User: What chemical problem does this site on a bacterial YdhG-like domain-containing protein pose for a minibinder?

Target: MSKLKITTNPEFEAKLETYPDFVRDKLKDLRELVIETAEEIPEITDLEETLKWGEPSFLTKTGSTLRMDWKKKNPNQYQMYFKCTSRLVETFKLVFGDLFEYEKNRAIIFQLDQEIPVIELKKCIKATLMYHKVKNDLTLGI

Starting binder: FEGMSDEEKREYYDDLMYAVVGRARRALRAAPGSRSARARRYRAMLEFVDRSDDDEAGYYLLRRFQ

Co-folded model of the target and the binder:
């Protein structure tokens, strides 16, 4: 059975440690959901963790770049980011509606006190990590 | 662009790419099946954007198709 190889840029780890205490563990929890989702997908054998635009980013050969961050200007929320020209966020809106909060066509927004709908978020993560394999499916396999 | 934070640059690139891609998609829908040079350029640009990351290198190359 293939194993997931994770390649982590040291700057990714360093960035995670720069976040304020109140949100750092939440971003680390999102990281673990991404890794868990990648481990469940047999086609994904490599996951790269790096920085893009100073944002923690996850790359696969089959997918679109997935990002996450906390922004000082909106201290009470944190976000996952998706390629704005893809069909990702528009499909998430179609399938999940107001289960998630969105920003434009680029992000899912999480409030600090929100209980994350893990099953549904992992479907969004899977679609992102496999985007180029599912991009022509009506709901991206969701 | 100079003097912008990384966050401001990222938002600017997202908005620009979304607008440029939207224009290309609308043009192709208005002339489905067109084999014109313009339609070929739009299809090539859309394929490039689809395969590219949102990073600064992707933005630079996207500007060549505007």
């Amino acid at each position: 059975m293939s194993k997931l190889k994770i390649t982590t840029n040291p700057e990714f780890e360093a960035k995670l440690e720069t976040y304020p205490d109140f949100v750092r563990d939440k971003l680390k929890d999102l990281r673990e959901l991404v890794i868990e989702t990648a481990e469940e997908i047999p086609e994904i054998t490599d996951l790269e963790e790096t920085l893009k635009w100073g944002e923690p980013s996850f790359l696969t050969k089959t997918g679109s770049t997935l990002r996450m961050d906390w922004k000082k200007k909106n201290p009470n929320q944190y976000q996952m980011y998706f390629k704005c020209t893809s069909r990702l966020v528009e499909t998430f809106k179609l399938v999940f509606g107001d289960l998630f909060e969105y920003e434009k066509n680029r992000a899912i927004i999480f409030q600090l006190d929100q209980e994350i709908p893990v099953i549904e978020l992992k479907k969004c993560i899977k679609a992102t990590l496999m985007y180029h394999k599912v991009k022509n499916d009506l709901t991206l396999g969701i | 662009f100079e003097g912008m934070s990384d966050e401001e640059k990222r938002e600017y690139y997202d908005d620009l790419m979304y607008a440029v891609v939207g224009r290309a998609r609308r043009a192709l829908r208005a002339a489905p099946g067109s084999r014109s040079a313009r339609a070929r350029r739009y299809r090539a640009m859309l394929e490039f954007v689809d395969r590219s990351d949102d990073d600064e290198a992707g933005y630079y190359l996207l500007r060549r198709f505007q």

Reply: The site is largely loops, mixing positive charge with nonpolar surface. A binder has to accommodate the target's Lys52, Arg67, Lys73, Lys83, Arg106 and Lys135 while covering its Trp53, Cys84 and Thr85. All structures and outcomes here are computed predictions, plausible but not verified by measurement.

User: With the starting binder as the current lead, how would you categorise tryptophan in place of Asp50?

Reply: Predicted to be affinity-reducing. Asp50, in the binder's second helix, forms a salt bridge with target Lys135 and a backbone hydrogen bond to target Lys83. Tryptophan cannot supply that charge, but the mutant has no reliable pose to show its contacts.

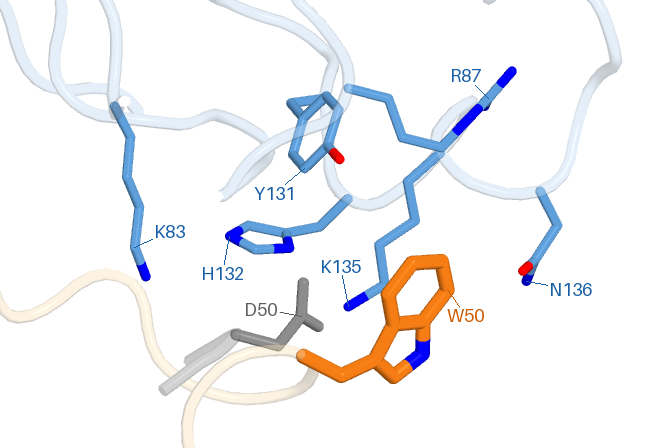
Tryptophan (orange) in place of binder Asp50 (gray), with target residues in blue, including Lys83, His132 and Lys135. Throughout, dashed lines are the polar contacts of just the one model drawn; the text counts only contacts that most of the models share.

User: Is the mutant with phenylalanine in place of Asp50 predicted to be the better binder?

Reply: No, predicted worse. Its placement is also uncertain. A smaller ring still fails to match aspartate, which suggests that the missing charge matters.

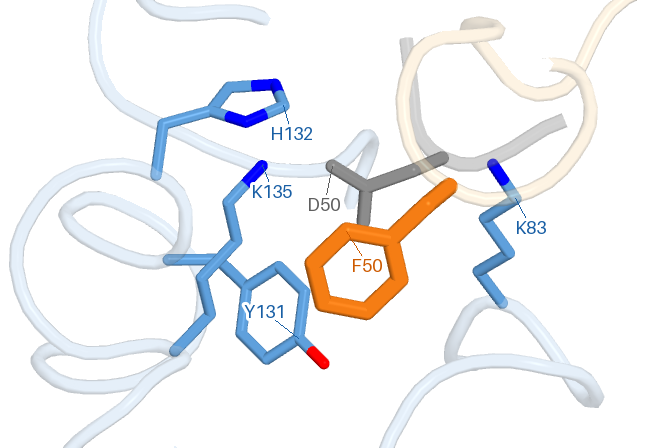
Phenylalanine in place of binder Asp50, with target Lys83, Tyr131, His132 and Lys135.

User: Is serine in place of Asp15 deleterious to binding?

Reply: Yes, it is predicted to be deleterious. Asp15, in the first helix, pairs with target Lys104, whereas the short, neutral serine makes no lasting contact. Binder Asp50 also loses its backbone hydrogen bond to target Lys83, so either loss could contribute.

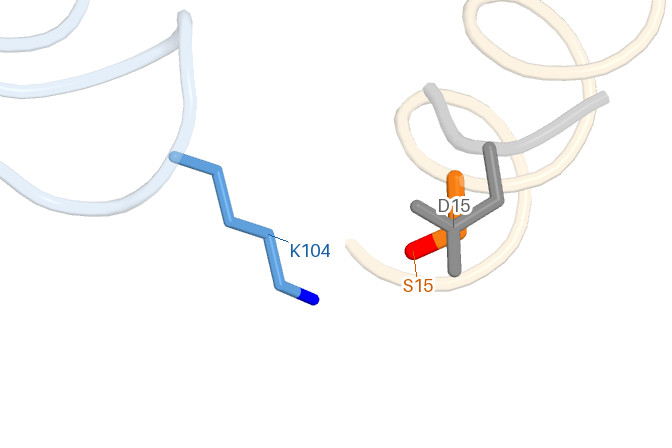
Serine in place of binder Asp15, with target Lys104.

User: How would you categorise phenylalanine in place of Tyr13?

Reply: Affinity-neutral in the predictions, so the current lead stays. Both rings rest against target Trp53 from the first helix, suggesting that the tyrosine hydroxyl adds little.

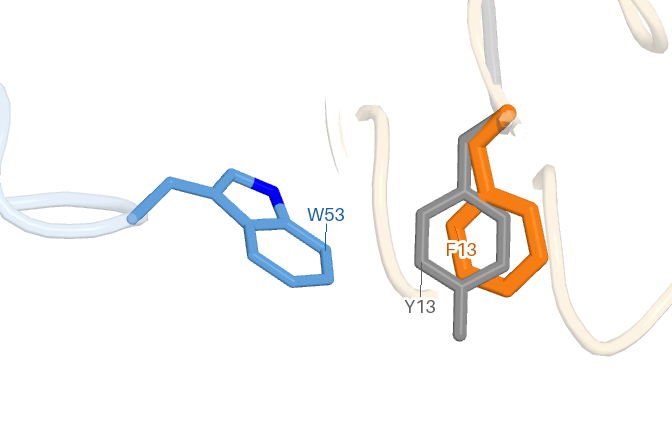
Phenylalanine in place of binder Tyr13, with target Trp53.

User: Does tyrosine in place of Arg10, with arginine in place of Asp50, make a better binder?

Reply: No, predicted far worse. Binder Arg10 lies against target Trp53 and forms a salt bridge with target Glu55. Tyrosine gives up that charge, while the new arginine puts a positive group where target Lys135 had an acidic partner. Both may hurt, but there is no dependable pose, and the tyrosine's share is unknown.

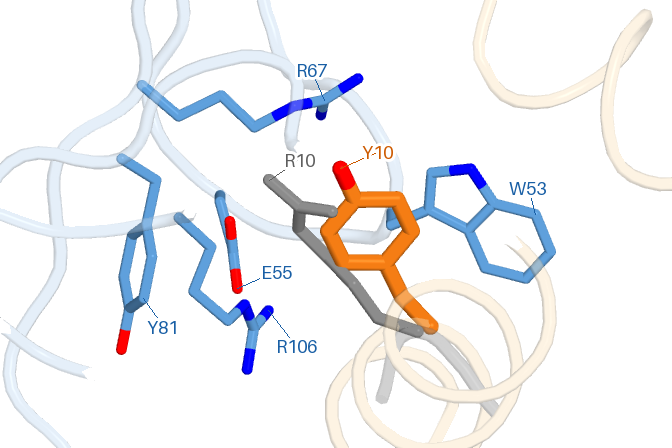
Tyrosine in place of binder Arg10, with target Trp53, Glu55, Arg67 and Arg106.

User: Is histidine in place of Asp50 deleterious?

Reply: Yes, predicted binding weakens. The mutant cannot be placed with confidence, but histidine, like the other replacements here, lacks a negative charge for target Lys135, which is a plausible common cause.

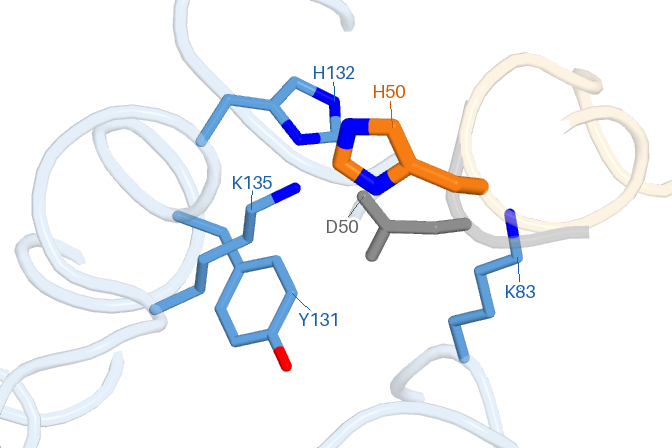
Histidine in place of binder Asp50, with target Lys83, Tyr131, His132 and Lys135.

User: Which category fits leucine in place of Tyr13?

Reply: Predicted to be affinity-enhancing, and this mutant becomes the current lead. Leucine keeps the contact with target Trp53, and binder Arg51 no longer sits near the like charge of target Lys135. Since phenylalanine makes little difference, a compact aliphatic group may fit the indole better than a ring does.

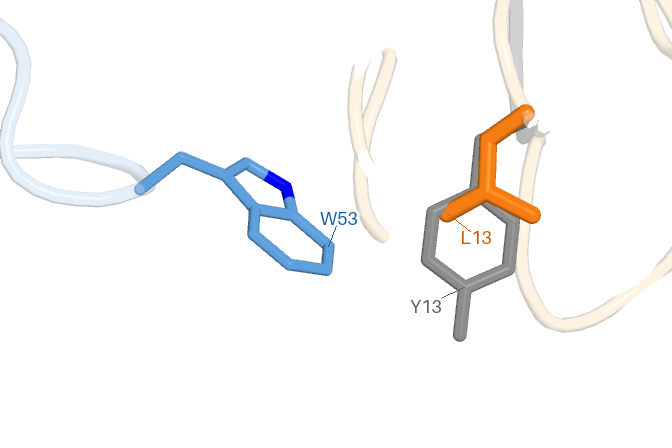
Leucine in place of binder Tyr13, with target Trp53.

User: With Leu13 carried forward, does histidine in place of Asp53 make a better binder?

Reply: No, predicted worse. Asp53, in the loop after the binder's second helix, forms salt bridges with target Lys52 and Arg67. Histidine keeps a hydrogen bond to target Thr65 and meets target Leu59, but in this lead that apparently does not repay the lost bridges.

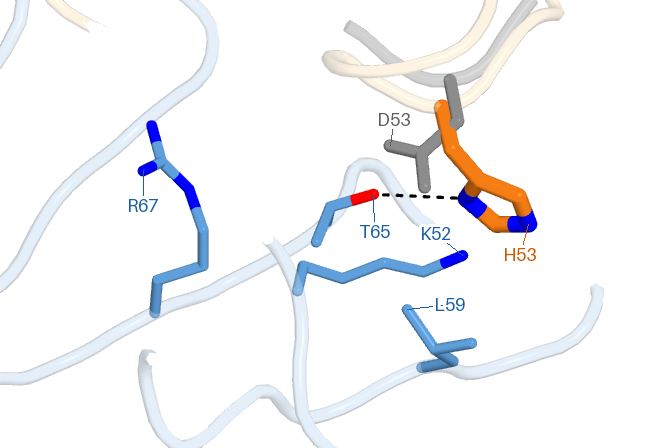
Histidine in place of binder Asp53, with target Lys52, Leu59, Thr65 and Arg67.

User: Is leucine in place of Tyr18 deleterious?

Reply: Yes, as modelled. From the first helix, tyrosine reaches target Cys84 and Asn105, while the shorter leucine reaches only Cys84. The reduced coverage may explain the decline.

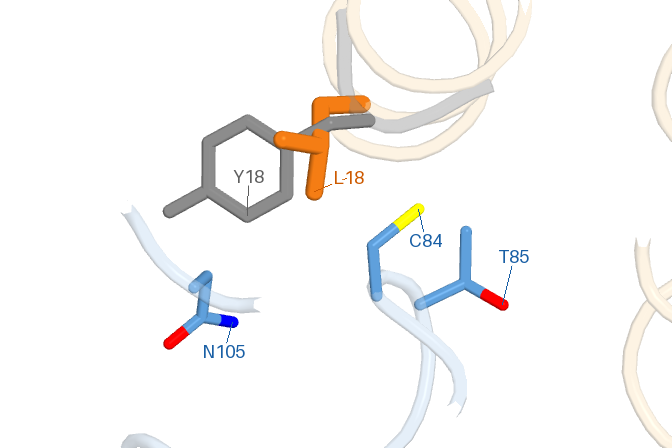
Leucine in place of binder Tyr18, with target Cys84, Thr85 and Asn105.

User: Categorise leucine in place of Tyr18 together with threonine in place of Asp53.

Reply: Expected to be affinity-reducing. Leucine touches target Cys84 and Thr85 but leaves Asn105. Threonine stays against target Lys52 without aspartate's salt bridges or its hydrogen bond to target Thr65, and binder Asp15 loses target Lys104. Lost charge pairing may contribute, though the leucine is already unfavorable alone.

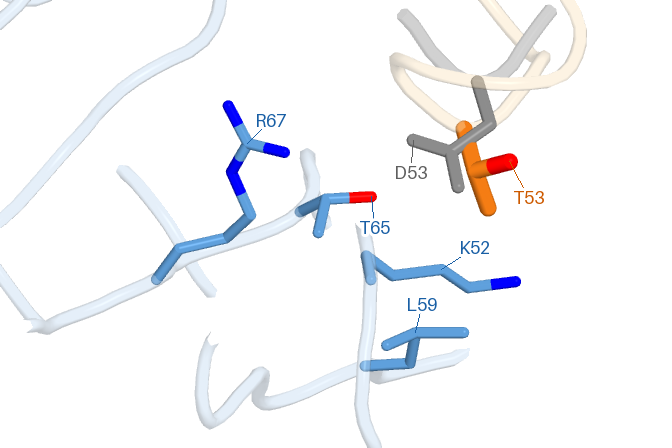
Threonine in place of binder Asp53, with target Lys52, Leu59, Thr65 and Arg67.

User: Is the mutant with phenylalanine in place of Val21 and tyrosine in place of Asp54 the better binder?

Reply: No, predicted far worse. Binder Val21 sits against target Thr85, while Asp54 in the binder's loop pairs with target Arg67 and touches target Lys83. Crowding and lost charge are both possible, but no reliable pose emerges and neither mutation can be singled out.

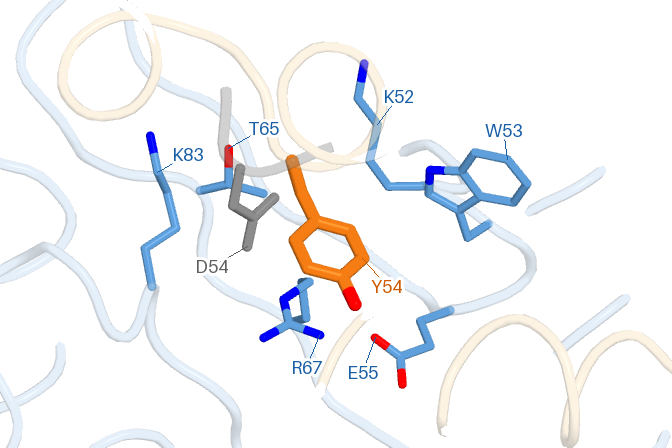
Tyrosine in place of binder Asp54, with target Lys52, Trp53, Arg67 and Lys83.

User: Is tyrosine in place of Asp14 deleterious?

Reply: Yes, computed binding is weaker. Tyrosine keeps this first-helix position against target Cys84 and Arg106 and adds target Trp53, but forfeits the salt bridge with Arg106. Binder Glu11 also loses its bridge to target Lys73. Charge pairing seems worth more here than added surface.

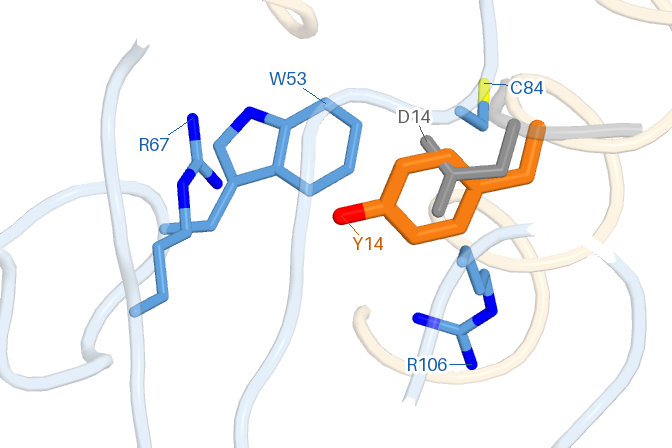
Tyrosine in place of binder Asp14, with target Trp53, Arg67, Cys84 and Arg106.

User: How would you categorise lysine in place of Val49?

Reply: Predicted to be strongly affinity-reducing. Val49, in the second helix, touches target Thr85 and hydrogen bonds through its backbone to target Lys83. The mutant's pose is uncertain, but a long, charged side chain probably suits this spot beside a target lysine poorly.

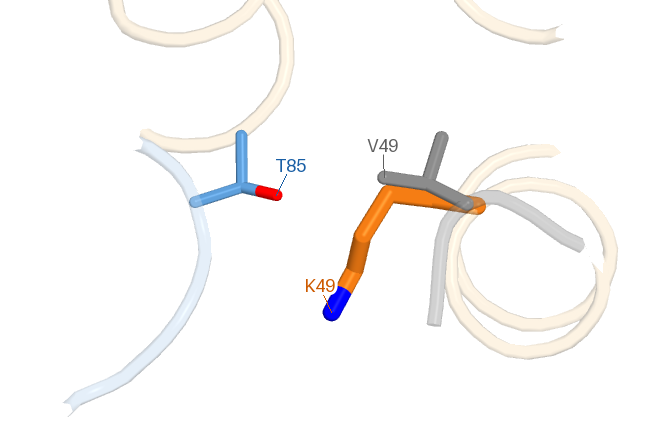
Lysine in place of binder Val49, with target Thr85.

User: Does isoleucine in place of Gly58 make a better binder?

Reply: Yes, predicted far better, and Ile58 joins Leu13 in the current lead. Glycine has no stable target contact and isoleucine only grazes target Lys83, so direct contact hardly explains the gain. Replacing a flexible glycine may steady the third helix and adjust how the binder sits. Binder Phe1, Met17 and Arg51 now meet target Trp53, Lys83 and His132, respectively, while contacts with target Lys71, Lys104 and Asn105 drop away.

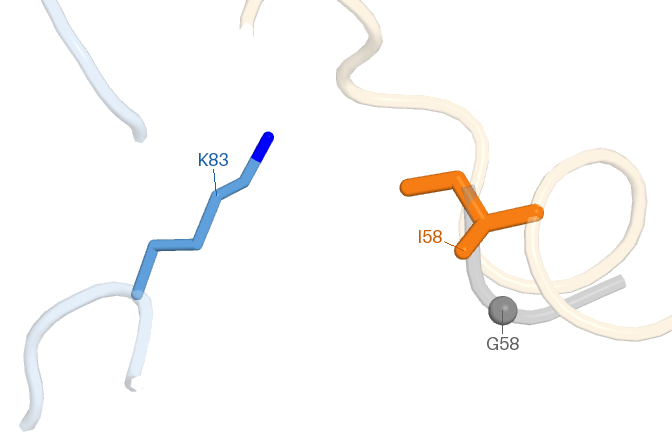
Isoleucine in place of binder Gly58, with target Lys83 and the old binder overlaid on the new pose.

User: Is tyrosine in place of Val49, with tyrosine in place of Ile58, deleterious?

Reply: Yes, severely so in the predictions. Binder Tyr49 keeps the backbone hydrogen bond to target Lys83, and binder Tyr58 meets target Trp53. However, binder Phe1 and Met17 lose their contacts with Trp53 and Lys83, and binder Glu7 switches from target Lys73 to Lys15. The added bulk may shift the binder, though either ring could be responsible.

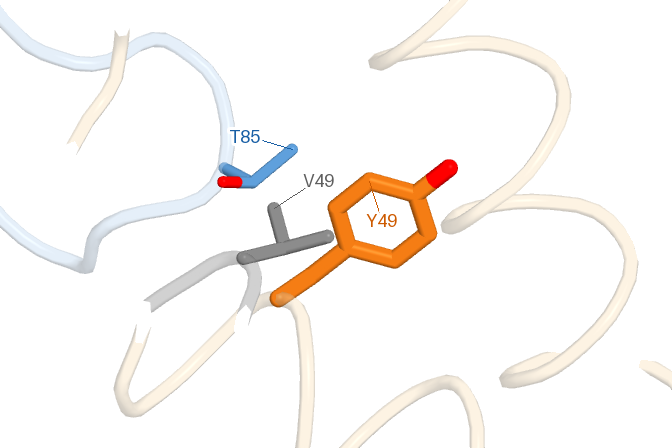
Tyrosine in place of binder Val49, with target Thr85.

User: Which category fits serine in place of Asp53?

Reply: Strongly affinity-reducing, as modelled. In the current lead, Asp53 makes a backbone hydrogen bond to target Lys52 and rests against target Leu59. Serine merely brushes target Thr65, and binder Phe1 and Asp6 leave target Trp53. Serine may be too small to keep the loop seated.

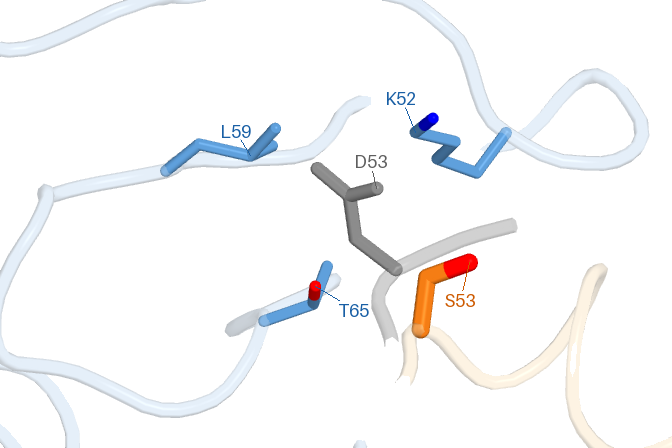
Serine in place of binder Asp53, with target Lys52, Leu59 and Thr65.

User: Is the mutant with leucine in place of Asp6 the better binder?

Reply: No, predicted comparable, so Asp6 stays. Either side chain lies against target Trp53 from the first helix. Contacts gained elsewhere, including a salt bridge from binder Asp53 to target Lys52, bring no clear advantage.

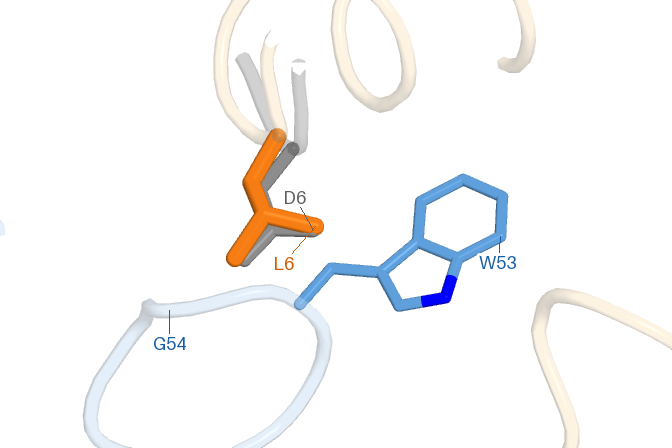
Leucine in place of binder Asp6, with target Trp53 and Gly54.

User: Is leucine in place of Tyr18, with histidine in place of Asp53, deleterious?

Reply: No, the pair is predicted to be advantageous, and both enter the current lead. Tyr18 only skims target Thr85 in this setting, whereas leucine settles against target Cys84. Histidine keeps aspartate's contacts with target Lys52 and Leu59, adds packing against target Ser64 and Thr65, and hydrogen bonds to Thr65 and the backbone of target Thr60. Binder Asp50 gains a backbone hydrogen bond to target His132.

Each mutation is unfavorable alone in the Gly58 background. With Ile58, the tyrosine's contact with target Asn105 and the aspartate's salt bridges are already absent, so there may be less to lose. Neither mutation can be given the credit separately.

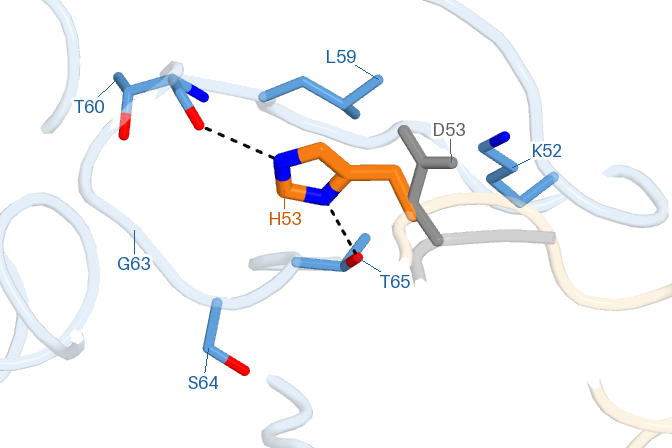
Histidine in place of binder Asp53, with target Lys52, Leu59, Thr60, Ser64 and Thr65.

User: Which design is best overall?

Reply: The one carrying Leu13, Leu18, His53 and Ile58. It is predicted to bind far better than the start, with a confidently modelled interface.

Its sequence: FEGMSDEEKREYLDDLMLAVVGRARRALRAAPGSRSARARRYRAMLEFVDRSHDDEAIYYLLRRFQ

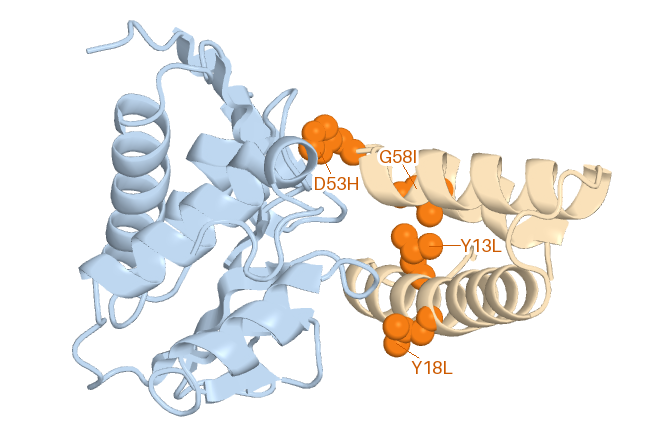
The whole final complex, with the target pale blue, the binder pale orange and the side chains that differ from the start as orange spheres.

User: What does this target want from a binder?

Reply: The predictions favor nonpolar packing bordered by complementary charges. On the binder, Leu13 joins Phe1 and Arg10 around target Trp53, while Met17, Leu18 and Val21 cover the target's stretch from Lys83 to Thr85. Acids at binder positions 7 and 11 pair with target Lys73, those at 14 and 50 with target Arg106 and Lys135, and binder Arg10 with target Glu55.

They also favor valine at binder position 49, whose backbone holds target Lys83, and isoleucine at 58. At 53, histidine is favored alongside Leu18 and Ile58, and aspartate without them. They argue against trading the acids at 14 or 50 for rings, against lysine at 49 or serine at 15 or 53, and against paired aromatic replacements at 21 and 54 or at 49 and 58.